# Reshaping a nanobody against an antitoxin

The target was the antitoxin component of a toxin-antitoxin system: MYKKNRNIIQFAYDIEECINEVIEEVNGIEYVEFAADKKLIGYVERQLEKIGEAITQIQKLDKNILLQSYNEISYWENIKGMRNRLIHEYWGTSIEMVYEVSLYELEELLEYIKQVRNNVINTN

The starting binder was a nanobody: EVQLVESGGRLVRTGGSLRLSCAASGYGFSPGNVGWFRQAPGKEREVVAAIGAVFGGTWYADSVKGRFTISRDNAKNTVYLQMNSLKPEDTAVYYCARRVGPLSDIGNPNAKLYWGQGTQVTVSS

In silico complex, binder last:
Amino acid sequence: MYKKNRNIIQFAYDIEECINEVIEEVNGIEYVEFAADKKLIGYVERQLEKIGEAITQIQKLDKNILLQSYNEISYWENIKGMRNRLIHEYWGTSIEMVYEVSLYELEELLEYIKQVRNNVINTN
Amino acid sequence: EVQLVESGGRLVRTGGSLRLSCAASGYGFSPGNVGWFRQAPGKEREVVAAIGAVFGGTWYADSVKGRFTISRDNAKNTVYLQMNSLKPEDTAVYYCARRVGPLSDIGNPNAKLYWGQGTQVTVSS
Repeated sequence: MYKKNRNIIQFAYDIEECINEVIEEVNGIEYVEFAADKKLIGYVERQLEKIGEAITQIQKLDKNILLQSYNEISYWENIKGMRNRLIHEYWGTSIEMVYEVSLYELEELLEYIKQVRNNVINTN
Repeated sequence: EVQLVESGGRLVRTGGSLRLSCAASGYGFSPGNVGWFRQAPGKEREVVAAIGAVFGGTWYADSVKGRFTISRDNAKNTVYLQMNSLKPEDTAVYYCARRVGPLSDIGNPNAKLYWGQGTQVTVSS
């Protein structure tokens, strides 16, 4: 029981770290500059993949803890499945989706993940 | 060029329900983050609800939270606003707009938005 909770807390911190690194790297970068920077795109895509994997691990440990923070399963499934959705879009659309997520949807996720971590801590 | 067309506005009684639609058309581009806005007579246009393009997270103004639900159907390139428990103060022209910016900052007047034509919602006593 305690190891499960520590593992969830660690995955939540890993997600928070990934989010914060992406936000720092893309802050103040216009789309044209982002789309021309293959190293930055690859870095951000890798961080998004790590976030999805960590979400998967949290769900394996506690199937309901994410829903306690944001009670919409499709939201969490969309995060986990983002890589596959990005592959299925047209070439330019995939880069635009990565940029949009990085600037406009990660801050909300950060708050939900902080709530997950706090909920686990408070139930110890 | 993306065109946004609102529909569904009409006269309803207080306590009634209504669903607005925001259809995107043009060269097949996804509408991105979409917000619903409203403008009552003599008031500034205000953001009512917004939905994220990828994760699908939602945001609501406090005045409509619990009564309105925003959703999207990407197969139809359409965003919906389900409006329940309508009040006279919900009377306004409702607009949808696509925005490139944080969901919490969707009402920023300096952002470039692709606006629809608007649809009138009137809630009578």

Residues are numbered sequentially along each chain, without an antibody numbering scheme. All effects on binding were estimated from modeled structures, and none was tested experimentally.

The site was largely helical, mixing nonpolar side chains with glutamates. In the binder's CDR2 loop, Val54 rested against target Met82, Met97 and Val101, while Phe55 lay among target Tyr75, Ile79, Met82, Val101, Glu105 and Leu106. The loop's backbone hydrogen-bonded to target Asn78, Arg85 and Glu105. In CDR3, Arg98 formed salt bridges with target Glu96 and Glu100, and Val100 met target Tyr104.

Each trial altered the current lead, the best binder so far, and was judged against it.

## The loops facing the helices

Trial 1 changed glycine 57 to isoleucine in CDR2 and proline 102 to serine in CDR3. The result was a far poorer predicted binder. Gly57 had grazed target Tyr70, Tyr75, Glu105 and Glu108, while Pro102 had no stable partner. A bulky, branched side chain may have crowded position 57, but the variant could not be placed reliably, leaving the cause uncertain.

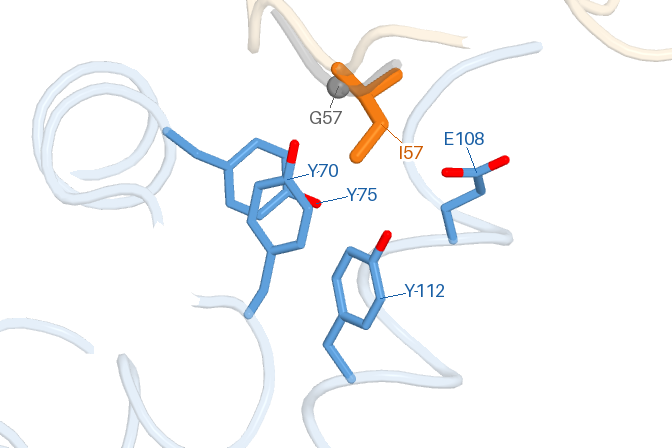
Glycine 57 to isoleucine, with the old residue gray, the new one orange, and target Tyr70, Tyr75, Glu108 and Tyr112 blue. Dashes in these pictures mark polar contacts in a single prediction; only those that persist from model to model count as bonds in the text.

Trial 2, glycine 28 to threonine in CDR1 and valine 100 to glutamate in CDR3, left predicted binding about level and was not kept. Position 28 had no lasting contact in either form. The new glutamate lost valine's contact with target Tyr104, suggesting that this contact was dispensable.

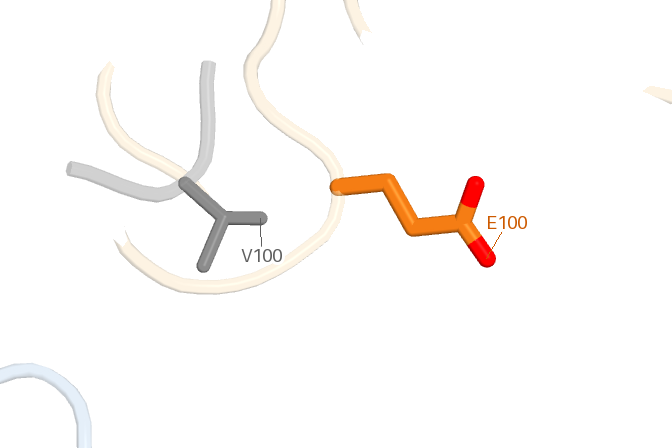
Valine 100 to glutamate, with the old binder overlaid on the new pose and no target residue near enough to draw.

Trial 3 took valine 54 to arginine and, in CDR3, glycine 101 to histidine, giving a much poorer predicted binder. No dependable pose emerged. Val54 had occupied a nonpolar patch, where burying a long, charged side chain would probably be costly. Gly101 had only brushed target Tyr104, though a histidine ring there might also have interfered.

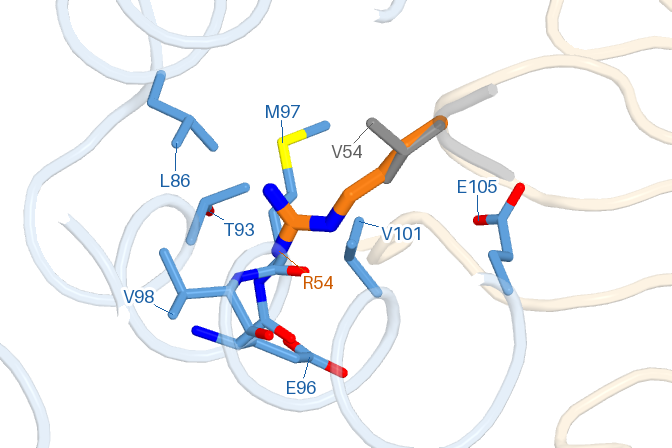
Valine 54 to arginine, overlaid on the earlier pose, among target residues including Met97, Val101 and Glu105.

## The acidic rim and the nonpolar patch

Trial 4 changed proline 102 to arginine and leucine 113 to lysine, both in CDR3. This was a better predicted binder and became the current lead. Where proline had made no lasting contact, Arg102 lay against target Glu107 and formed a salt bridge with it. Position 113 engaged nothing before or after, so the charge pair was the likelier explanation, although the substitutions were not tested separately.

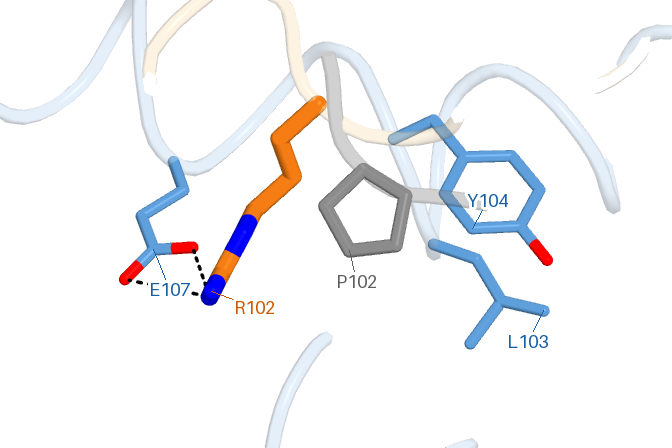
Proline 102 to arginine beside target Leu103, Tyr104 and Glu107.

In trial 5, glycine 52 to arginine and phenylalanine 55 to leucine, both in CDR2, produced a poorer predicted binder. Gly52 had only skimmed target Glu105; arginine pressed against target Tyr75 and Glu105 and paired with Glu108. Leu55 kept the backbone hydrogen bonds and leaned on target Asn78, but lost Met82, Leu106 and Leu109, and the binder shifted. The new salt bridge may not have compensated for a less well filled patch.

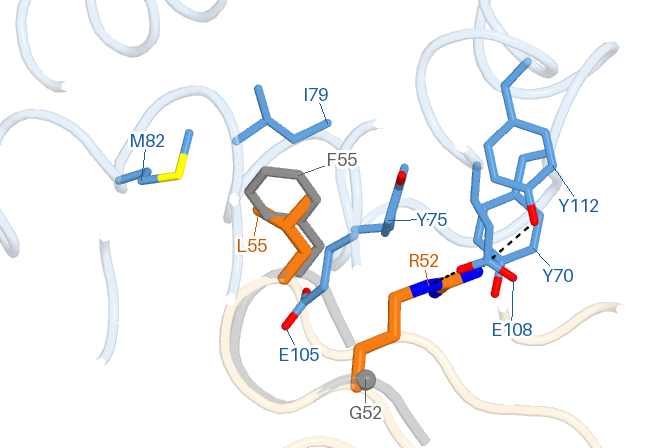
Phenylalanine 55 to leucine and glycine 52 to arginine, with target residues including Tyr75, Met82, Glu105 and Glu108.

## CDR1 and CDR3

Trial 6 changed phenylalanine 29 to methionine in CDR1 and arginine 99 to tyrosine in CDR3. Predicted binding was essentially unchanged, so the current lead stayed. Phe29 had rested on target Glu96, and Arg99 had grazed target Glu100. Neither replacement held a contact, while binder Val100 gained one with target Tyr104. The lost interactions were apparently minor or offset.

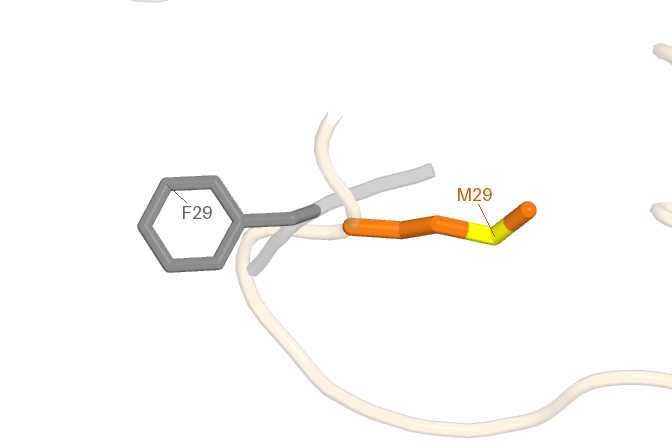
Phenylalanine 29 to methionine, with the old binder superimposed on the new pose and no target residue within drawing range.

Trial 7 combined arginine 102 to histidine with leucine 103 to histidine in CDR3. It gave a comparable predicted binder and was set aside. His102 stayed against target Glu107, replacing the salt bridge with a hydrogen bond, and His103 met target Glu108 more fully than leucine had. Binder Asn33 also gained contact with target Tyr104, and binder Arg98 a salt bridge to target Glu100. Together these may have balanced the lost charge pair.

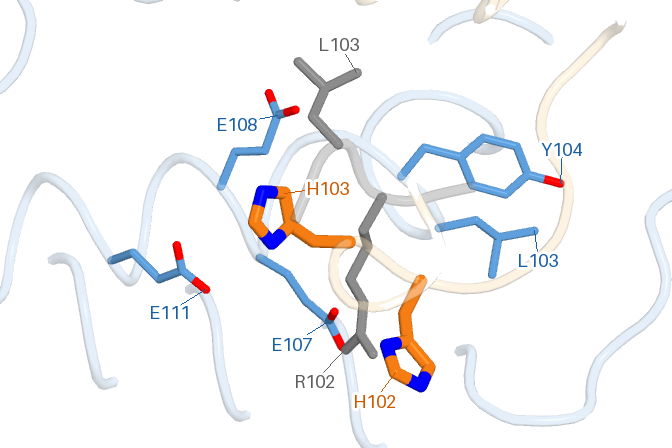
Arginine 102 and leucine 103 to histidine, with the old binder overlaid on the new pose, near target Tyr104, Glu107 and Glu108.

## Along CDR2

Trial 8 changed glycine 52 to lysine and valine 54 to lysine. A far poorer predicted binder resulted, with no trustworthy placement on the target. Positive charges might seem suited to an acidic site, but Val54 had faced methionines and a valine. As in trial 3, charge in that nonpolar setting was a plausible cause, though lysine's bulk at position 52, beside target Glu105, could have contributed.

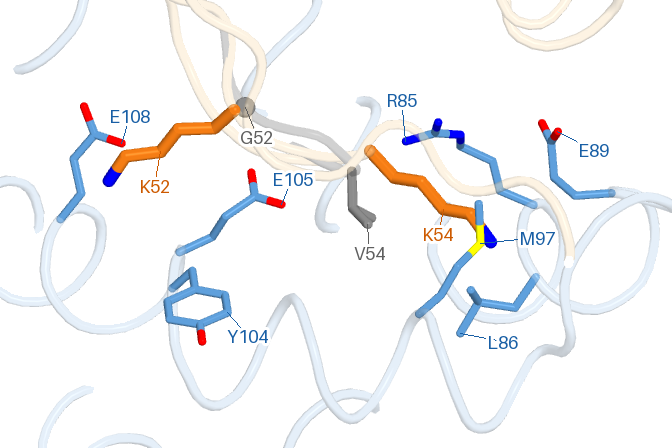
Valine 54 and glycine 52 to lysine, overlaid on the earlier pose, near target Arg85, Met97, Glu105 and Glu108.

Trial 9, glycine 52 to alanine and threonine 58 to leucine in CDR2, yielded a better predicted binder, and both substitutions were carried forward. Alanine's methyl group turned a glancing touch on target Glu105 into close packing. Leu58 gave up threonine's side-chain hydrogen bond to target Tyr70 but kept the backbone one, and binder Arg102 gained contact with target Tyr104. A snugger fit may explain the gain.

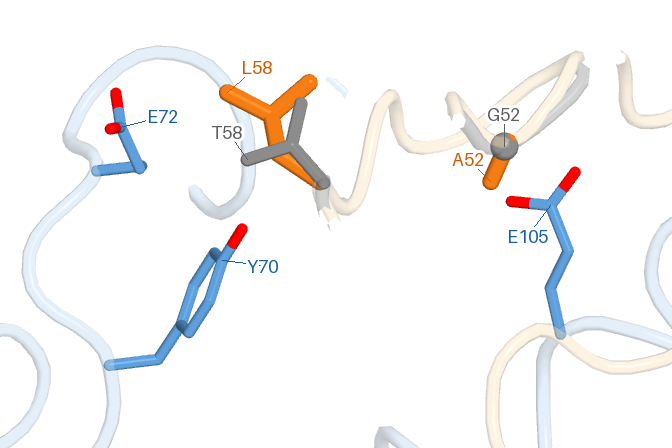
Threonine 58 to leucine and glycine 52 to alanine, with target Tyr70, Glu72 and Glu105.

Trial 10 changed phenylalanine 55 to glycine and arginine 102 to serine. The variant was a much poorer predicted binder, and its position could not be established. Glycine removed the ring that had lain among target Tyr75, Ile79, Val101 and Leu106, while serine removed the charge paired with target Glu107. Either loss could have mattered.

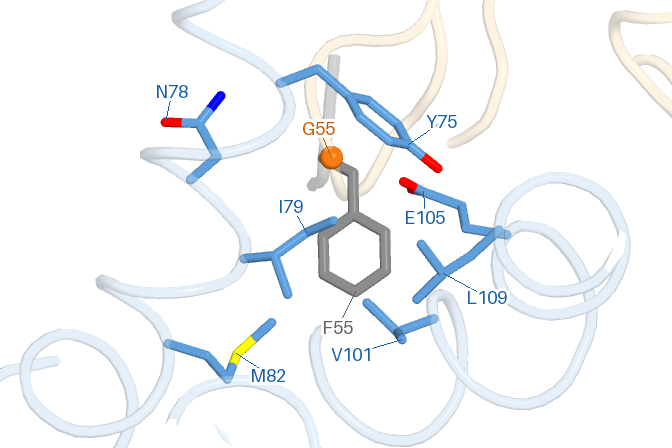
Phenylalanine 55 to glycine, overlaid on the earlier pose, among target residues including Tyr75, Ile79, Met82 and Val101.

## CDR3 and its neighbor CDR2

Trial 11 took glycine 101 to serine and leucine 103 to asparagine, making a poorer predicted binder. Ser101 met target Tyr104 more closely, and position 103 traded a backbone hydrogen bond to target Glu108 for contact with Glu107. Binder Arg102 lost its packing against target Tyr104 and Glu107, while binder Val54 gained packing against target Glu105 but lost its backbone bond to Arg85. The new contacts seemingly came at the expense of more useful ones.

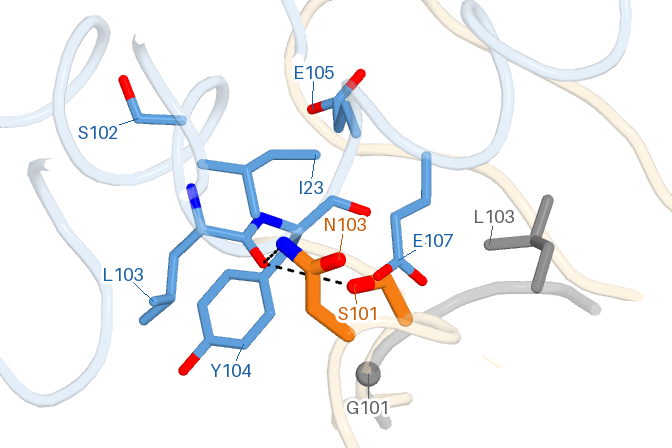
Leucine 103 to asparagine and glycine 101 to serine, with the old binder overlaid on the new pose, near target Tyr104 and Glu107.

Trial 12 paired phenylalanine 55 to leucine with serine 104 to aspartate in CDR3. This was a far poorer predicted binder. Leu55 again met target Asn78 but missed Leu106. Asp104 lost serine's backbone hydrogen bond to target Glu108, perhaps through charge repulsion.

The binder also moved: its Ala53 and Val54 reached target Glu100, Val54 exchanged packing with target Met82 for Glu105, and Arg102 no longer lay against target Tyr104 and Glu107. Both Leu55 variants had thus shifted, suggesting that the aromatic ring helped seat the loop, though neither trial isolated it.

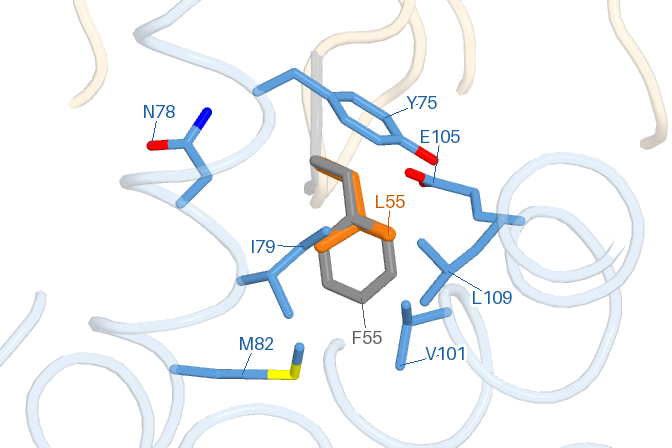
Phenylalanine 55 to leucine, with target residues including Tyr75, Asn78, Ile79 and Met82.

## Around target Tyr70 and Tyr75

Trial 13 returned leucine 58 to threonine and changed aspartate 105 to glutamate in CDR3. The pair made a poorer predicted binder. Position 58 kept its backbone hydrogen bond to target Tyr70, and binder position 105 had no stable partner either way, so the contacts did not explain the decline.

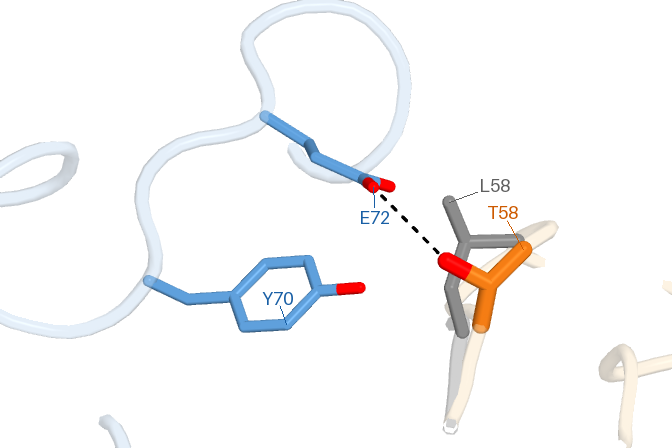
Leucine 58 to threonine beside target Tyr70 and Glu72.

In trial 14, glycine 32 to lysine in CDR1 and phenylalanine 55 to arginine gave a far poorer predicted binder, with no credible bound arrangement. Gly32 had only brushed target Glu100. Arginine probably suited the largely nonpolar surroundings of Phe55 badly, although a contribution from Lys32 could not be excluded.

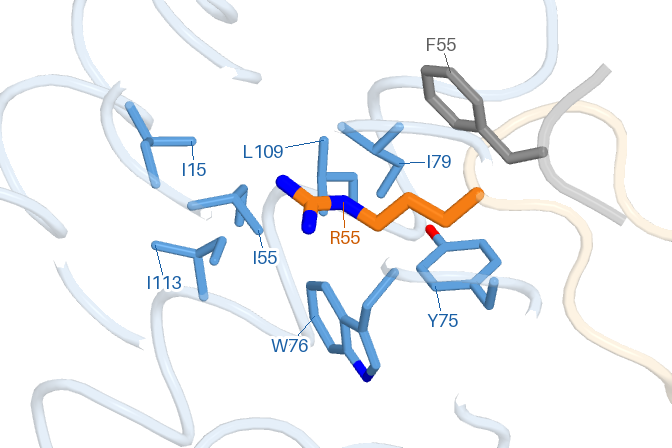
Phenylalanine 55 to arginine, overlaid on the earlier pose, among target residues including Tyr75, Trp76, Ile79 and Leu109.

Trial 15 changed glycine 57 to serine and arginine 99 to phenylalanine. The variant was a better predicted binder and became the current lead. Ser57 settled against target Tyr70 and Tyr75, which glycine had only grazed, and hydrogen-bonded to target Glu108. A small polar side chain may have fitted where isoleucine could not. Position 99 held no contact in either form, but an indirect effect remained possible.

Elsewhere, binder Val54, Leu58 and Val100 gained packing against target Glu105, Glu72 and Tyr104, respectively. Binder Ala52 and Arg102 lost theirs against target Glu105 and Glu107, and binder Ser104 lost its backbone bond to target Glu108.

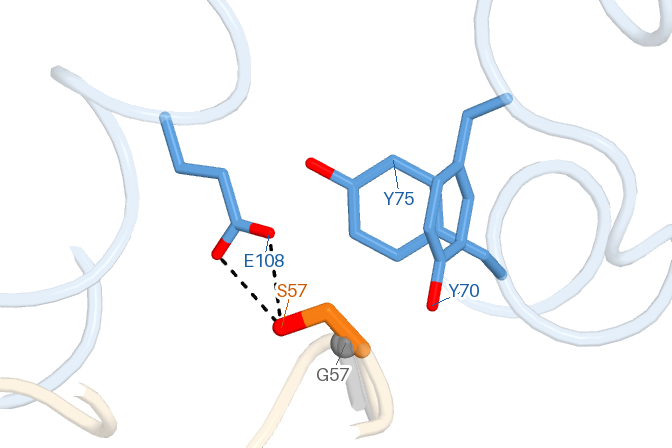
Glycine 57 to serine with target Tyr70, Tyr75 and Glu108.

## The whole interface

The best design overall came from trial 15: EVQLVESGGRLVRTGGSLRLSCAASGYGFSPGNVGWFRQAPGKEREVVAAIAAVFGSLWYADSVKGRFTISRDNAKNTVYLQMNSLKPEDTAVYYCARFVGRLSDIGNPNAKKYWGQGTQVTVSS

It was a far better predicted binder than the starting nanobody and carried Ala52, Ser57, Leu58, Phe99, Arg102 and Lys113. Its interface was modeled with confidence and included a CDR1 contact between binder Phe29 and target Trp91.

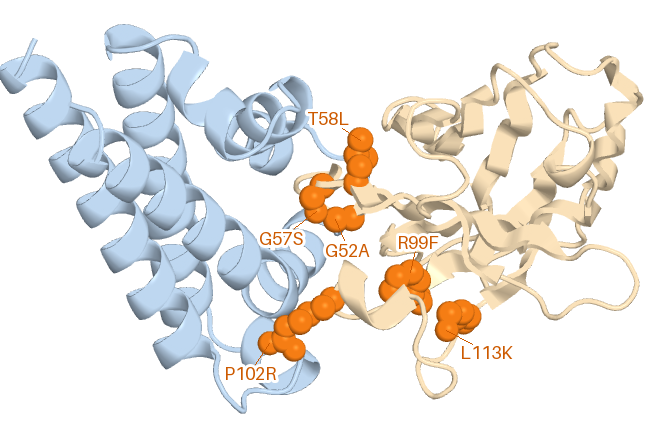
The final complex, with the target pale blue, the binder pale orange, and side chains that differ from the start as orange spheres.

The predictions favored a binder anchored by CDR2, with compact, nonpolar Val54 and aromatic Phe55 covering the hydrophobic patch and the backbone bonded to target Asn78, Arg85 and Glu105. Around that anchor they favored a small residue at binder position 52, a small hydrogen-bond donor at 57 and leucine at 58. In CDR3 they favored a partner for target Glu107 at position 102, with arginine retained and a histidine variant comparable.

Since every substitution came paired with another, these preferences remained inferences. On the same footing, the predictions argued against positive charge at binder positions 54 and 55, removing the ring at 55, bulky residues at 52 or 57, enlarging Gly101, and placing an acidic side chain at 104, near target Glu108.